What makes a nanobody fit a MerR-type domain

Our target is a bacterial protein domain, the HTH merR-type domain-containing protein; proteins of this family are typically transcription regulators that bind DNA. Our binder is a nanobody of 117 residues. Nothing here has been measured at a bench: the structures are modelled, and each effect is called from how a structure prediction model judges the interface.

The target's sequence: MEKMYYSIGEVAQILGESTSLVRFWSTTFSDFIKPVRNKKGNRLFTAEDLATYKTIHHLVKERGLTLEGTKKRLKDNKEGEDRTVDIIASLNSIKSQLAEIKDMMG

The starting nanobody's sequence: QVQLQESGGGLVQPGGSLRLSCAASGSIFSIADMGWYRQAPGKQREPVAISLSDGSLWYAEPVKGRFTISRDNAQNKVYLQMNSLKPEDTAVYYCWLLDAATDEDSWGQGTQVTVSS

Predicted structure:
């Protein structure tokens, strides 16, 4: 079950970390974590933000990366994902062209 | 609203020491997270040393063993003792404060630290 938004407290509970750490990472990784604010000014995180937090948590706490190394890894993964999407789009275009040629021969 | 005032920056030779101070004033509704970020020319602002409200401390890898953060909660001050300074430490250092009750970041105007032989 996936919620539209998560509070700082909910993210902290899911990660097993303090709310202080969640706030610190929101500031440190602001290029990758883009919370919205509610009417009271409190930060709310999307499911995408939560997934990013889980990735950061894994890299820092389990893989032992520095915060700078984690930022570099996040940037590299985003670029790799973009290339994968481009490749899949190209392959689908080629598949469609081949199917069209096959139909014309039959 | 919170205002942060840094002091203690300047020019120092490699191997030297500086102590930065930051005083917070204004409406602070909880024990804040506080610390120091720095920004060198052409680089992104990065955290250097952070004192979280839960008592935990964090240091960037390049400064571990050389820099020490401390705080005075009664006066809402944070300090950064910088020892064994290297040219790579040259940057504008910014005081940072986050009040957990308001969820609002505050930043100082920055103080220049220059390490030059």
């Amino acid at each position: 079950m996936e919620k539209m938004y998560y509070s700082i407290g909910e993210v902290a509970q899911i990660l097993g970390e303090s709310t202080s750490l969640v706030r610190f990472w929101s500031t440190t990784f602001s290029d990758f974590i883009k919370p919205v604010r509610n009417k009271k000014g409190n930060r709310l995180f999307t499911a995408e933000d939560l997934a990013t937090y889980k990735t950061i948590h894994h890299l820092v706490k389990e893989r032992g990366l520095t915060l700078e190394g984690t930022k570099k890894r996040l940037k590299d993964n985003k670029e790799g994902e973009d290339r994968t999407v481009d490749i899949i789009a190209s392959l689908n275009s080629i598949k469609s062209q081949l199917a069209e040629i096959k139909d014309m021969m039959g | 609203q919170v205002q942060l005032q840094e002091s203690g920056g300047g020019l120092v030779q490699p191997g030297g020491s500086l102590r930065l101070s930051c005083a917070a004033s204004g409406s602070i509704f909880s024990i804040a997270d506080m610390g120091w970020y720095r920004q060198a020319p052409g680089k992104q602002r990065e955290p250097v040393a952070i004192s979280l409200s839960d008592g935990s401390l964090w240091y960037a890898e390049p400064v571990k063993g050389r820099f020490t953060i401390s705080r005075d909660n009664a006066q809402n001050k944070v300090y950064l003792q910088m020892n064994s300074l290297k040219p790579e430490d040259t940057a504008v250092y910014y005081c940072w404060l986050l009040d957990a009750a308001t969820d609002e970041d505050s930043w100082g105007q920055g103080t220049q630290v220059t390490v030059s032989s």

How does the starting design sit? Its middle rests on a target helix. The binder's Ile50, Pro47 and Trp58 pack on the target's Phe24, with Trp58 also reaching Leu67 on another helix. Tyr37, Trp96 and Trp107 pack around the target's Thr27. To one side, the binder's Asp33 and Ser53 hydrogen-bond to the target's Ser20, Leu52 packs on that same serine, and Asp54 hydrogen-bonds to Ser18. To the other side lies a basic patch, where the binder's Asp103 forms salt bridges with the target's Arg23, Arg37 and Arg43, Asp105 pairs with Arg43, and Leu98 packs on Arg23. One awkward spot is the binder's Glu46, which sits close to the target's Glu68, like charge near like.

In each round we mutate the working design. If the variant is predicted to be better, it becomes the working design; if not, we return to the one we had.

True or false: I50L together with D54H would cost the binder some of its binding to the target. True, binding is predicted to be lost, and the starting design stays. Ile50 packs on the target's Phe24, and Asp54 hydrogen-bonds to Ser18. With both changed, the model no longer settles on a way for the binder to sit, so no new contacts can be read. Leucine is as greasy as isoleucine, and histidine can still hydrogen-bond, so the contacts alone don't explain the drop.

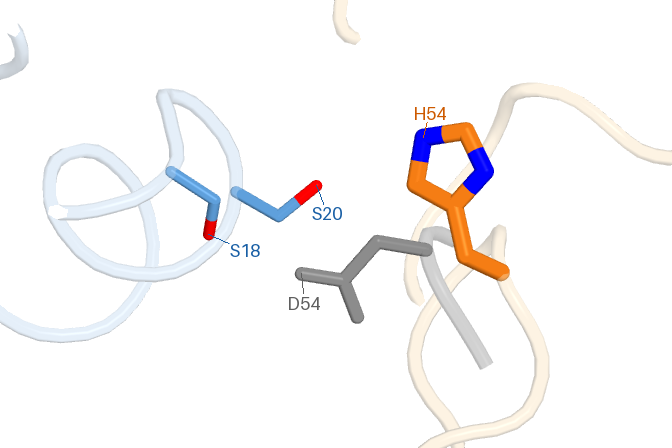
D54H on the binder, laid onto the earlier design's pose, near the target's Ser18 and Ser20; the old side chain is gray, the new one orange and the target's residues blue. In every panel, a dashed line is a polar contact in that particular model; the text goes by what most predictions agree on, which may be fewer bonds.

Does the variant with W96M, L98I and D105E outperform the working design at binding? No, it is predicted to underperform, and it is set aside. Trp96 packs on the target's Thr27, Leu98 packs on Arg23, and Asp105 hydrogen-bonds to Thr27 and pairs with Arg43. None of these contacts can be confirmed in the variant, whose placement is uncertain. One likely factor is that methionine lacks tryptophan's broad aromatic surface, though three mutations at once leave the blame shared.

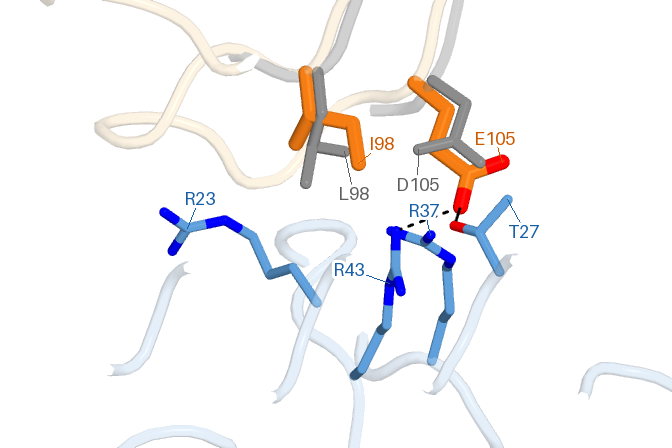
L98I and D105E on the binder, with the target's Arg23, Thr27, Arg37 and Arg43.

Would D33W, I50Y and L98E make the binder better? Probably not; the prediction looks worse, and the working design is unchanged. Asp33 hydrogen-bonds to the target's Ser20, Ile50 packs on Phe24, and Leu98 packs on Arg23. The variant gives no dependable pose. Perhaps the much larger tryptophan and tyrosine crowd the helix. The new glutamate brings a negative charge towards arginines, which sounds attractive, but in this company it can't be judged.

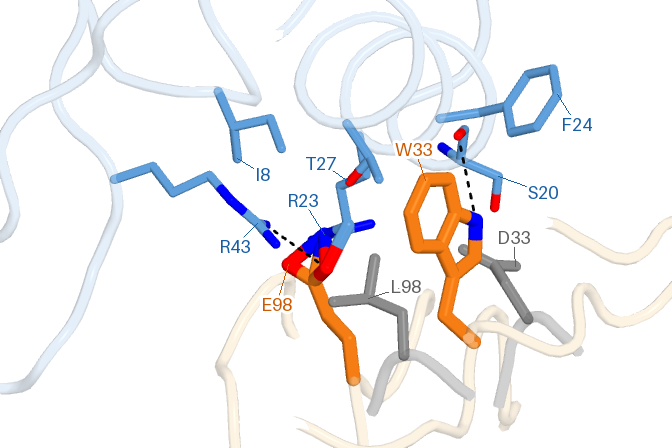
D33W and L98E on the binder, with the target's Ser20, Arg23, Phe24 and Arg43 among the residues drawn.

Is the variant with D33R and A100M a poorer binder of the target than the working design? Yes, a poorer binder by prediction, so we keep what we had. Asp33 again gives up its hydrogen bond to the target's Ser20, this time to a long, positively charged arginine. Ala100 makes only marginal contact with Arg23 to begin with. Where the new side chains settle is unclear. A plausible reason is charge: this face of the target already carries several arginines, and another positive group is unlikely to be welcome.

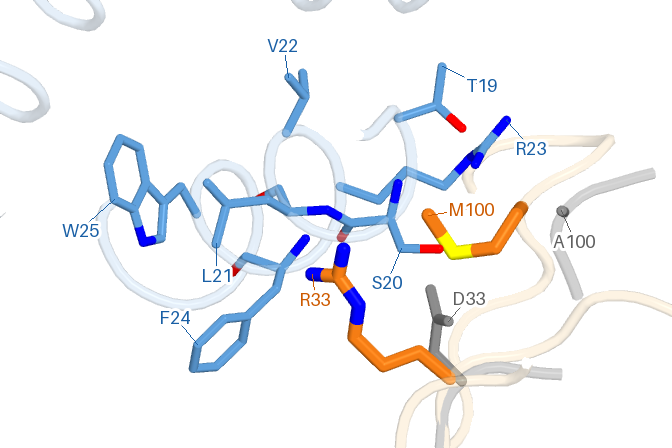
D33R and A100M on the binder, laid onto the earlier design's pose, near the target's Ser20 and Arg23.

Would F29L, S53K and D103G be a step backward for this binder? Yes, binding is predicted to worsen, and the variant is dropped. Phe29 has no steady contact with the target. Ser53 hydrogen-bonds to Ser20. Asp103 does much more: it makes salt bridges with Arg23, Arg37 and Arg43, and its side chain also hydrogen-bonds to the backbone of Arg43. Glycine has no side chain to do any of that, which is probably a large part of the loss, although the three mutations aren't separated.

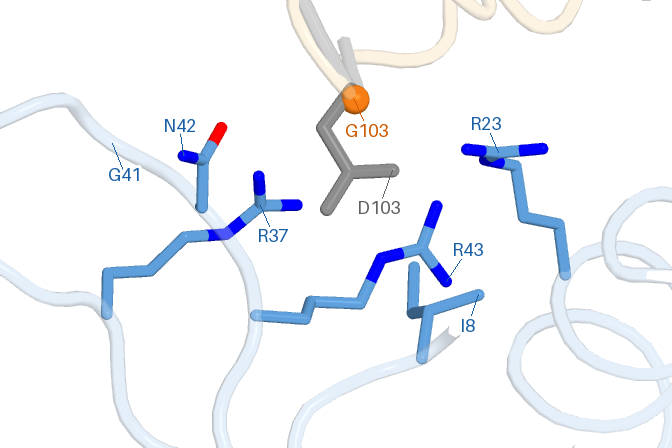
D103G on the binder, laid onto the earlier design's pose, among the target's Arg23, Arg37, Asn42 and Arg43.

Classify the variant with D33P, L52K and L98I as affinity-enhancing, affinity-reducing, or neutral toward the target. Affinity-reducing, says the prediction, and the working design stands. Asp33 and Leu52 both meet the target's Ser20, one by hydrogen bond and one by packing, while Leu98 lies on Arg23. The variant has no reliable pose. Lysine puts a positive charge where a greasy side chain was packing, a likely handicap. What proline does at position 33 remains open, since it never appears here alone.

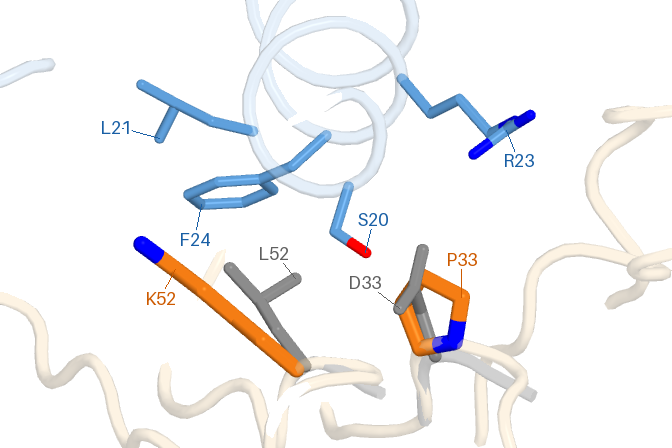
D33P and L52K on the binder, laid onto the earlier design's pose, with the target's Ser20, Leu21, Arg23 and Phe24.

True or false: D54L with W96N would cost the binder some of its binding to the target. True, a loss is predicted, and neither mutation is kept. Asp54 hydrogen-bonds to the target's Ser18, which leucine's side chain cannot do. Trp96 packs on Thr27, and asparagine is small and polar where tryptophan is broad and aromatic. That lost surface may well matter, but the model can't place the variant firmly enough to show what replaces it.

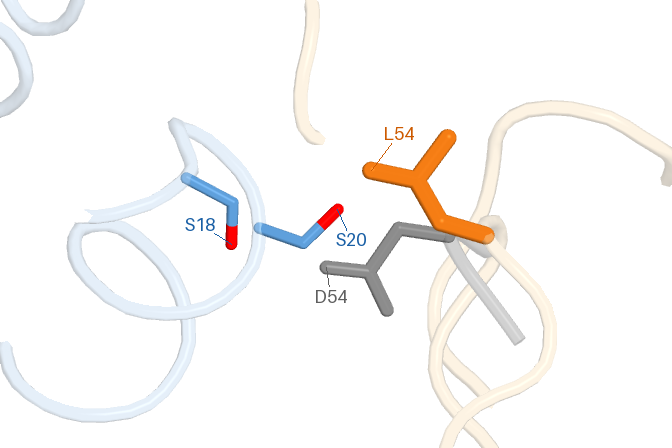
D54L on the binder, laid onto the earlier design's pose, near the target's Ser18 and Ser20.

Does the variant with D33E, I50V and W58N outperform the working design at binding? No, it is expected to underperform, and we go back again. Asp33 hydrogen-bonds to the target's Ser20, Ile50 packs on Phe24, and Trp58 packs on both Phe24 and Leu67. The first two mutations are modest: a longer acid, and a slightly smaller greasy side chain. The third is not, because asparagine has no ring to lay against those greasy residues. That is the likeliest reason, though the pose is too uncertain to check it.

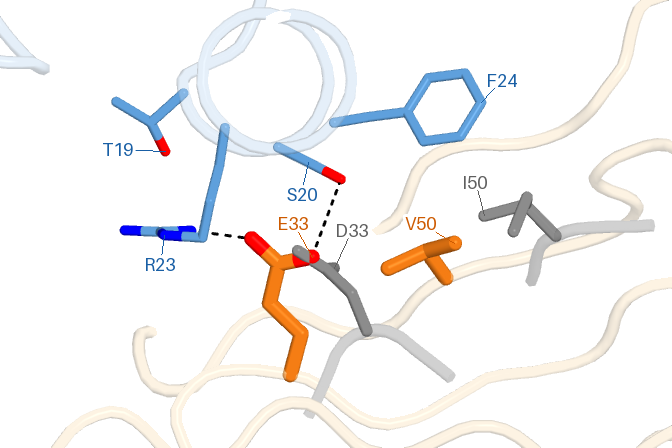
D33E and I50V on the binder, with the target's Thr19, Ser20, Arg23 and Phe24.

Would A100W and T102Y make the binder better? Probably not; it looks worse in the prediction, and the starting design is still the one to beat. Both positions sit at the fringe: Ala100 only grazes the target's Arg23, and Thr102 only grazes Arg37 and Gly41. Swapping two small side chains for two large aromatic ones might be expected to add contact. Instead the model loses its grip on the pose, and crowding is a reasonable guess.

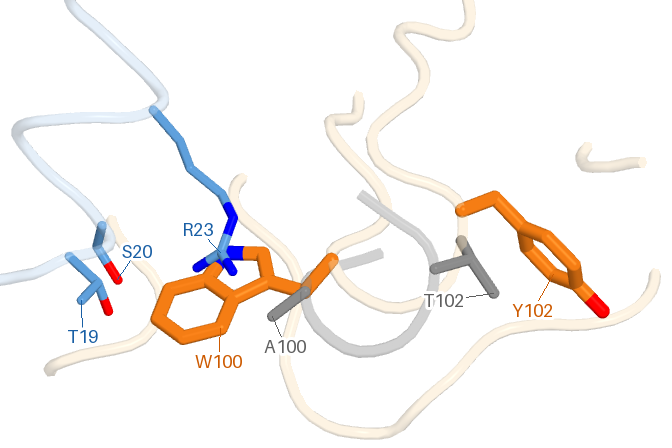
A100W and T102Y on the binder, with the target's Thr19, Ser20 and Arg23.

Is the variant with S53N and L98D a poorer binder of the target than the working design? No, it is predicted to be a better binder, and both mutations are carried forward. At position 98, the new aspartate still packs on the target's Arg23 and adds a salt bridge with Arg43. The binder's Asp105 gives up its own salt bridge with Arg43, so one acid takes over from another. Asn53 loses the serine's hydrogen bond to Ser20 and makes only slight contact there. The contacts therefore point towards Asp98, an acid facing basic residues, as the helpful change, but the pair was tested together.

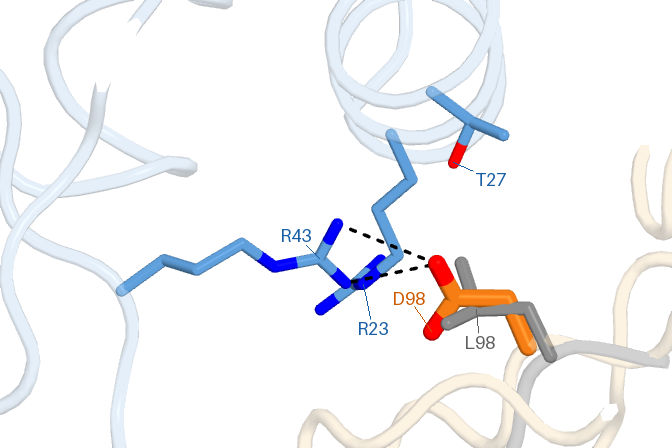
L98D on the binder, with the target's Arg23, Thr27 and Arg43.

Would L52R and N53S be a step backward for this binder? Yes, binding is predicted to worsen by a large margin, and the working design keeps Leu52 and Asn53. N53S simply restores the original serine. L52R is the bigger change: leucine packs on the target's Ser20, and arginine is long and charged. As with lysine at this position earlier, a positive charge seems a poor substitute for a greasy side chain. No trustworthy pose emerges, so the new contacts stay unknown.

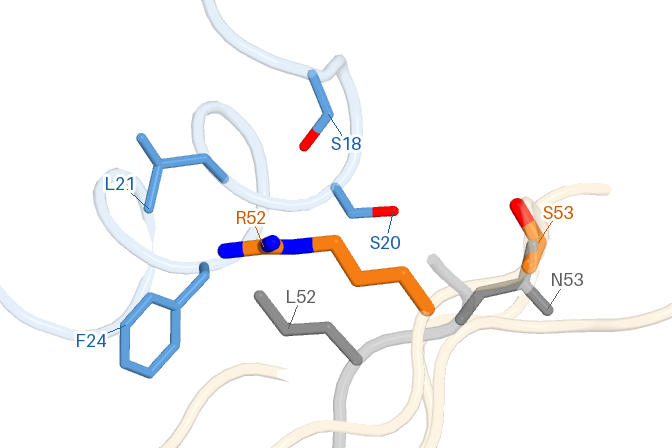
L52R and N53S on the binder, with the target's Ser18, Ser20, Leu21 and Phe24.

Classify the variant with D54G and A100G as affinity-enhancing, affinity-reducing, or neutral toward the target. Affinity-reducing, and strongly so in the prediction; it goes no further. Glycine at 54 cannot keep the aspartate's side-chain hydrogen bond to the target's Ser18. At 100, the alanine was only brushing Arg23. One hydrogen bond and one marginal contact seem too little to account for so large a fall, and the contacts offer no fuller explanation.

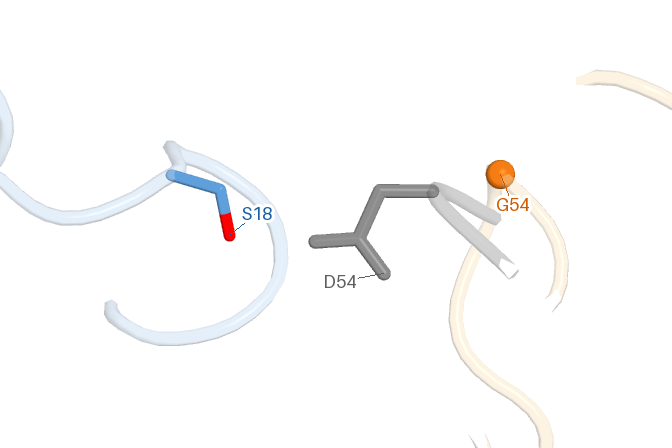
D54G on the binder, laid onto the earlier design's pose, near the target's Ser18.

True or false: D98L with D103G would cost the binder some of its binding to the target. True, and the predicted loss is large, so both aspartates stay. Asp98 packs on the target's Arg23 and pairs with Arg43. Asp103 forms salt bridges with those same two arginines and packs on Asn42 and Arg43. The variant removes both negative charges from a basic patch, which probably explains much of the damage. It can't tell us how the loss divides between them.

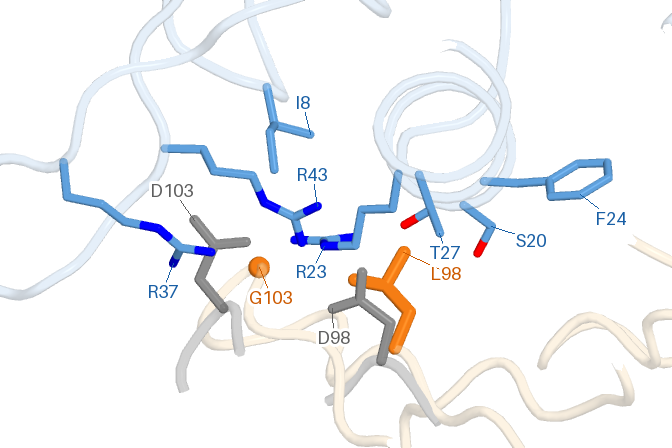
D98L and D103G on the binder, laid onto the earlier design's pose, among the target's Arg23, Arg37 and Arg43.

Does the variant with A32S, D33P and E104L outperform the working design at binding? Yes, it is predicted to outperform it by a wide margin, and all three mutations are carried forward. Pro33 gives up the aspartate's hydrogen bond to the target's Ser20 but packs on both Ser20 and Arg23. Nearby, the binder's Leu52 now also packs on Leu21, and Asn53 packs on Ser20 and hydrogen-bonds to it through its backbone. Two older hydrogen bonds disappear, Gln44 to Asp31 and Asp54 to Ser18. Position 32 has no steady contact before or after, and position 104 has only slight ones. A compact, nonpolar proline may suit this spot, but it shares the credit with its companions.

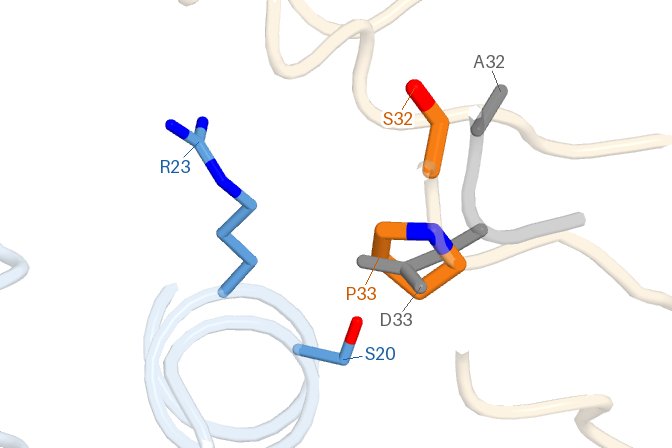
A32S and D33P on the binder, with the target's Ser20 and Arg23.

Would I50Y and D103S make the binder better? Probably not; it looks far worse by prediction, and the working design holds. Ile50 packs on the target's Phe24, where tyrosine is larger and more polar. Asp103 pairs with Arg23 and Arg43, and serine, though it can hydrogen-bond, carries no charge to pair with them. That missing charge is the likelier culprit, but the two mutations arrive together and the pose is unresolved.

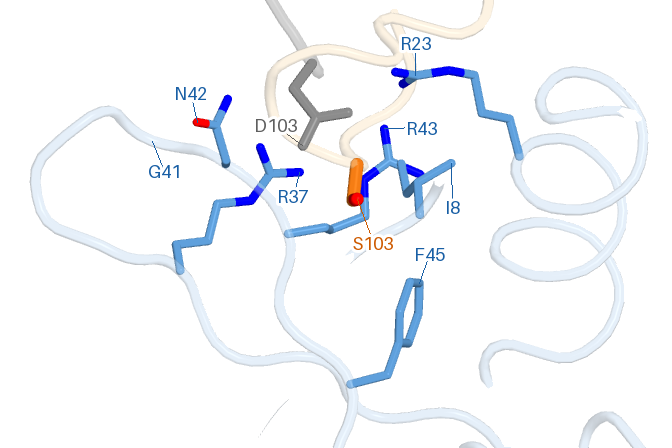
D103S on the binder, laid onto the earlier design's pose, among the target's Arg23, Arg37, Asn42 and Arg43.

Is the variant with P33N, D99E and A100Q a poorer binder of the target than the working design? Yes, a poorer binder is predicted, and Pro33 remains. This time the pose is clear enough to read. Asn33 hydrogen-bonds to the backbone of the target's Ser20 but no longer packs on Arg23, while Gln100 now does. Position 99 barely changes. The binder's Leu52 loses Leu21, and Asn53 loses its hydrogen bonds to Ser20. Yet there are gains too: Asp54 bonds to Ser18 again, Asp103 pairs with Arg37, and Asp105 bonds to Thr27. With entries on both sides, the contacts don't fully explain the drop.

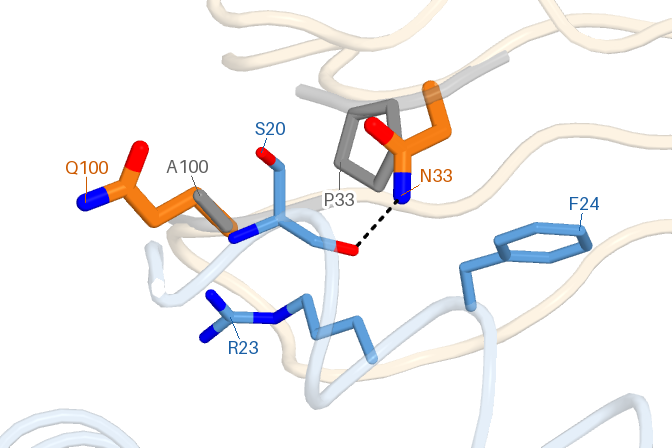
P33N and A100Q on the binder, with the target's Ser20, Arg23 and Phe24.

Would N53E and W58Y be a step backward for this binder? No, a step forward by prediction, and both are carried forward. Glu53 packs on the target's Ser18 and Ser20 and hydrogen-bonds to Thr19 and Ser20, including the backbone of Ser20. Its longer side chain probably lets it engage more of this polar stretch than asparagine did. Tyr58 keeps the tryptophan's packing on Phe24 and Leu67. Asp103 no longer packs on Arg43, though it still pairs with it. The new contacts gather around Glu53, but the round doesn't isolate it.

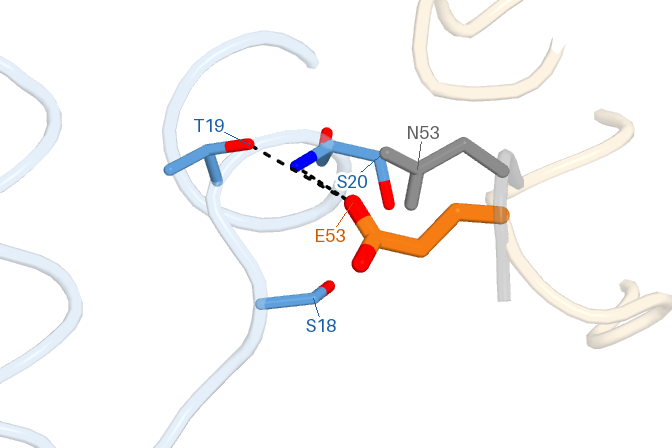
N53E on the binder, with the target's Ser18, Thr19 and Ser20.

Classify the variant with L52N, W96Y and A100Q as affinity-enhancing, affinity-reducing, or neutral toward the target. Affinity-reducing, with a large predicted loss, and the working design is kept. By now Leu52 packs on the target's Ser20, Leu21 and Phe24, and Trp96 packs on Phe24 and Thr27 and hydrogen-bonds to Thr27. Asparagine is polar where leucine is greasy, and tyrosine offers less surface than tryptophan. Either could hurt, and the pose is too unsettled to say which matters more.

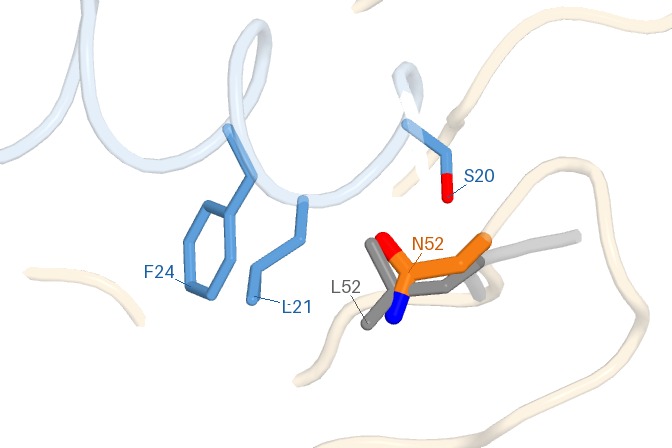
L52N on the binder, laid onto the earlier design's pose, with the target's Ser20, Leu21 and Phe24.

So the best design overall is the one carrying A32S, D33P, S53E, W58Y, L98D and E104L relative to the start, and it is predicted to be far better than the starting nanobody.

The best design's sequence: QVQLQESGGGLVQPGGSLRLSCAASGSIFSISPMGWYRQAPGKQREPVAISLEDGSLYYAEPVKGRFTISRDNAQNKVYLQMNSLKPEDTAVYYCWLDDAATDLDSWGQGTQVTVSS

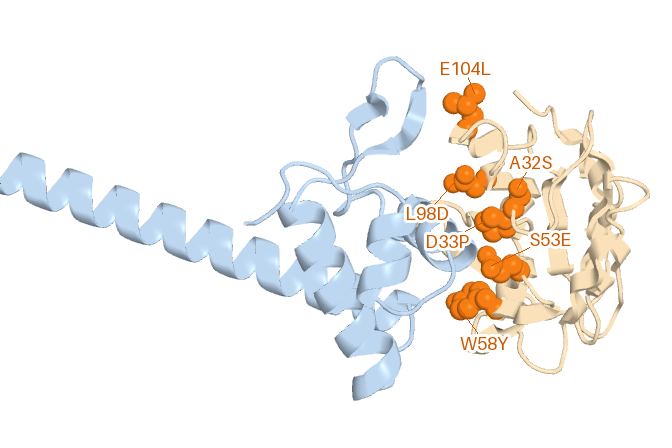
The whole final complex, with the target in pale blue, the binder in pale orange, and the side chains that differ from the start shown as orange spheres.

What, then, does this target want from a binder? The predictions favor three things. First, a greasy and aromatic centre over the target's Phe24, Thr27 and Leu67. Keep Ile50, since leucine, valine and tyrosine there all appear in losing rounds. Keep Leu52, since lysine, arginine and asparagine do no better. Keep Trp96, and keep an aromatic ring at 58, where tyrosine is tolerated and asparagine sits in a losing variant.

Second, negative charge facing the target's Arg23 and Arg43. Asp103 looks central, as every variant without it is predicted to be worse. Aspartate at 98 joins it in the best design, while glutamate there has been seen only in a losing combination and remains undecided.

Third, a close fit along Ser18, Thr19 and Ser20. Glutamate at 53 makes the richest contacts there. Proline at 33 belongs to the best design, but it also appears in one losing trio, so its value may depend on its neighbours.

What should we avoid? Positive charge at 33 or 52, loss of the acid at 103, and changes at 100, where methionine, tryptophan, glycine and glutamine all turn up in losing rounds. Most of these verdicts come from mutations made together, so they are leanings rather than rules. And the binder's Glu46, still close to the target's Glu68, has not been tested at all.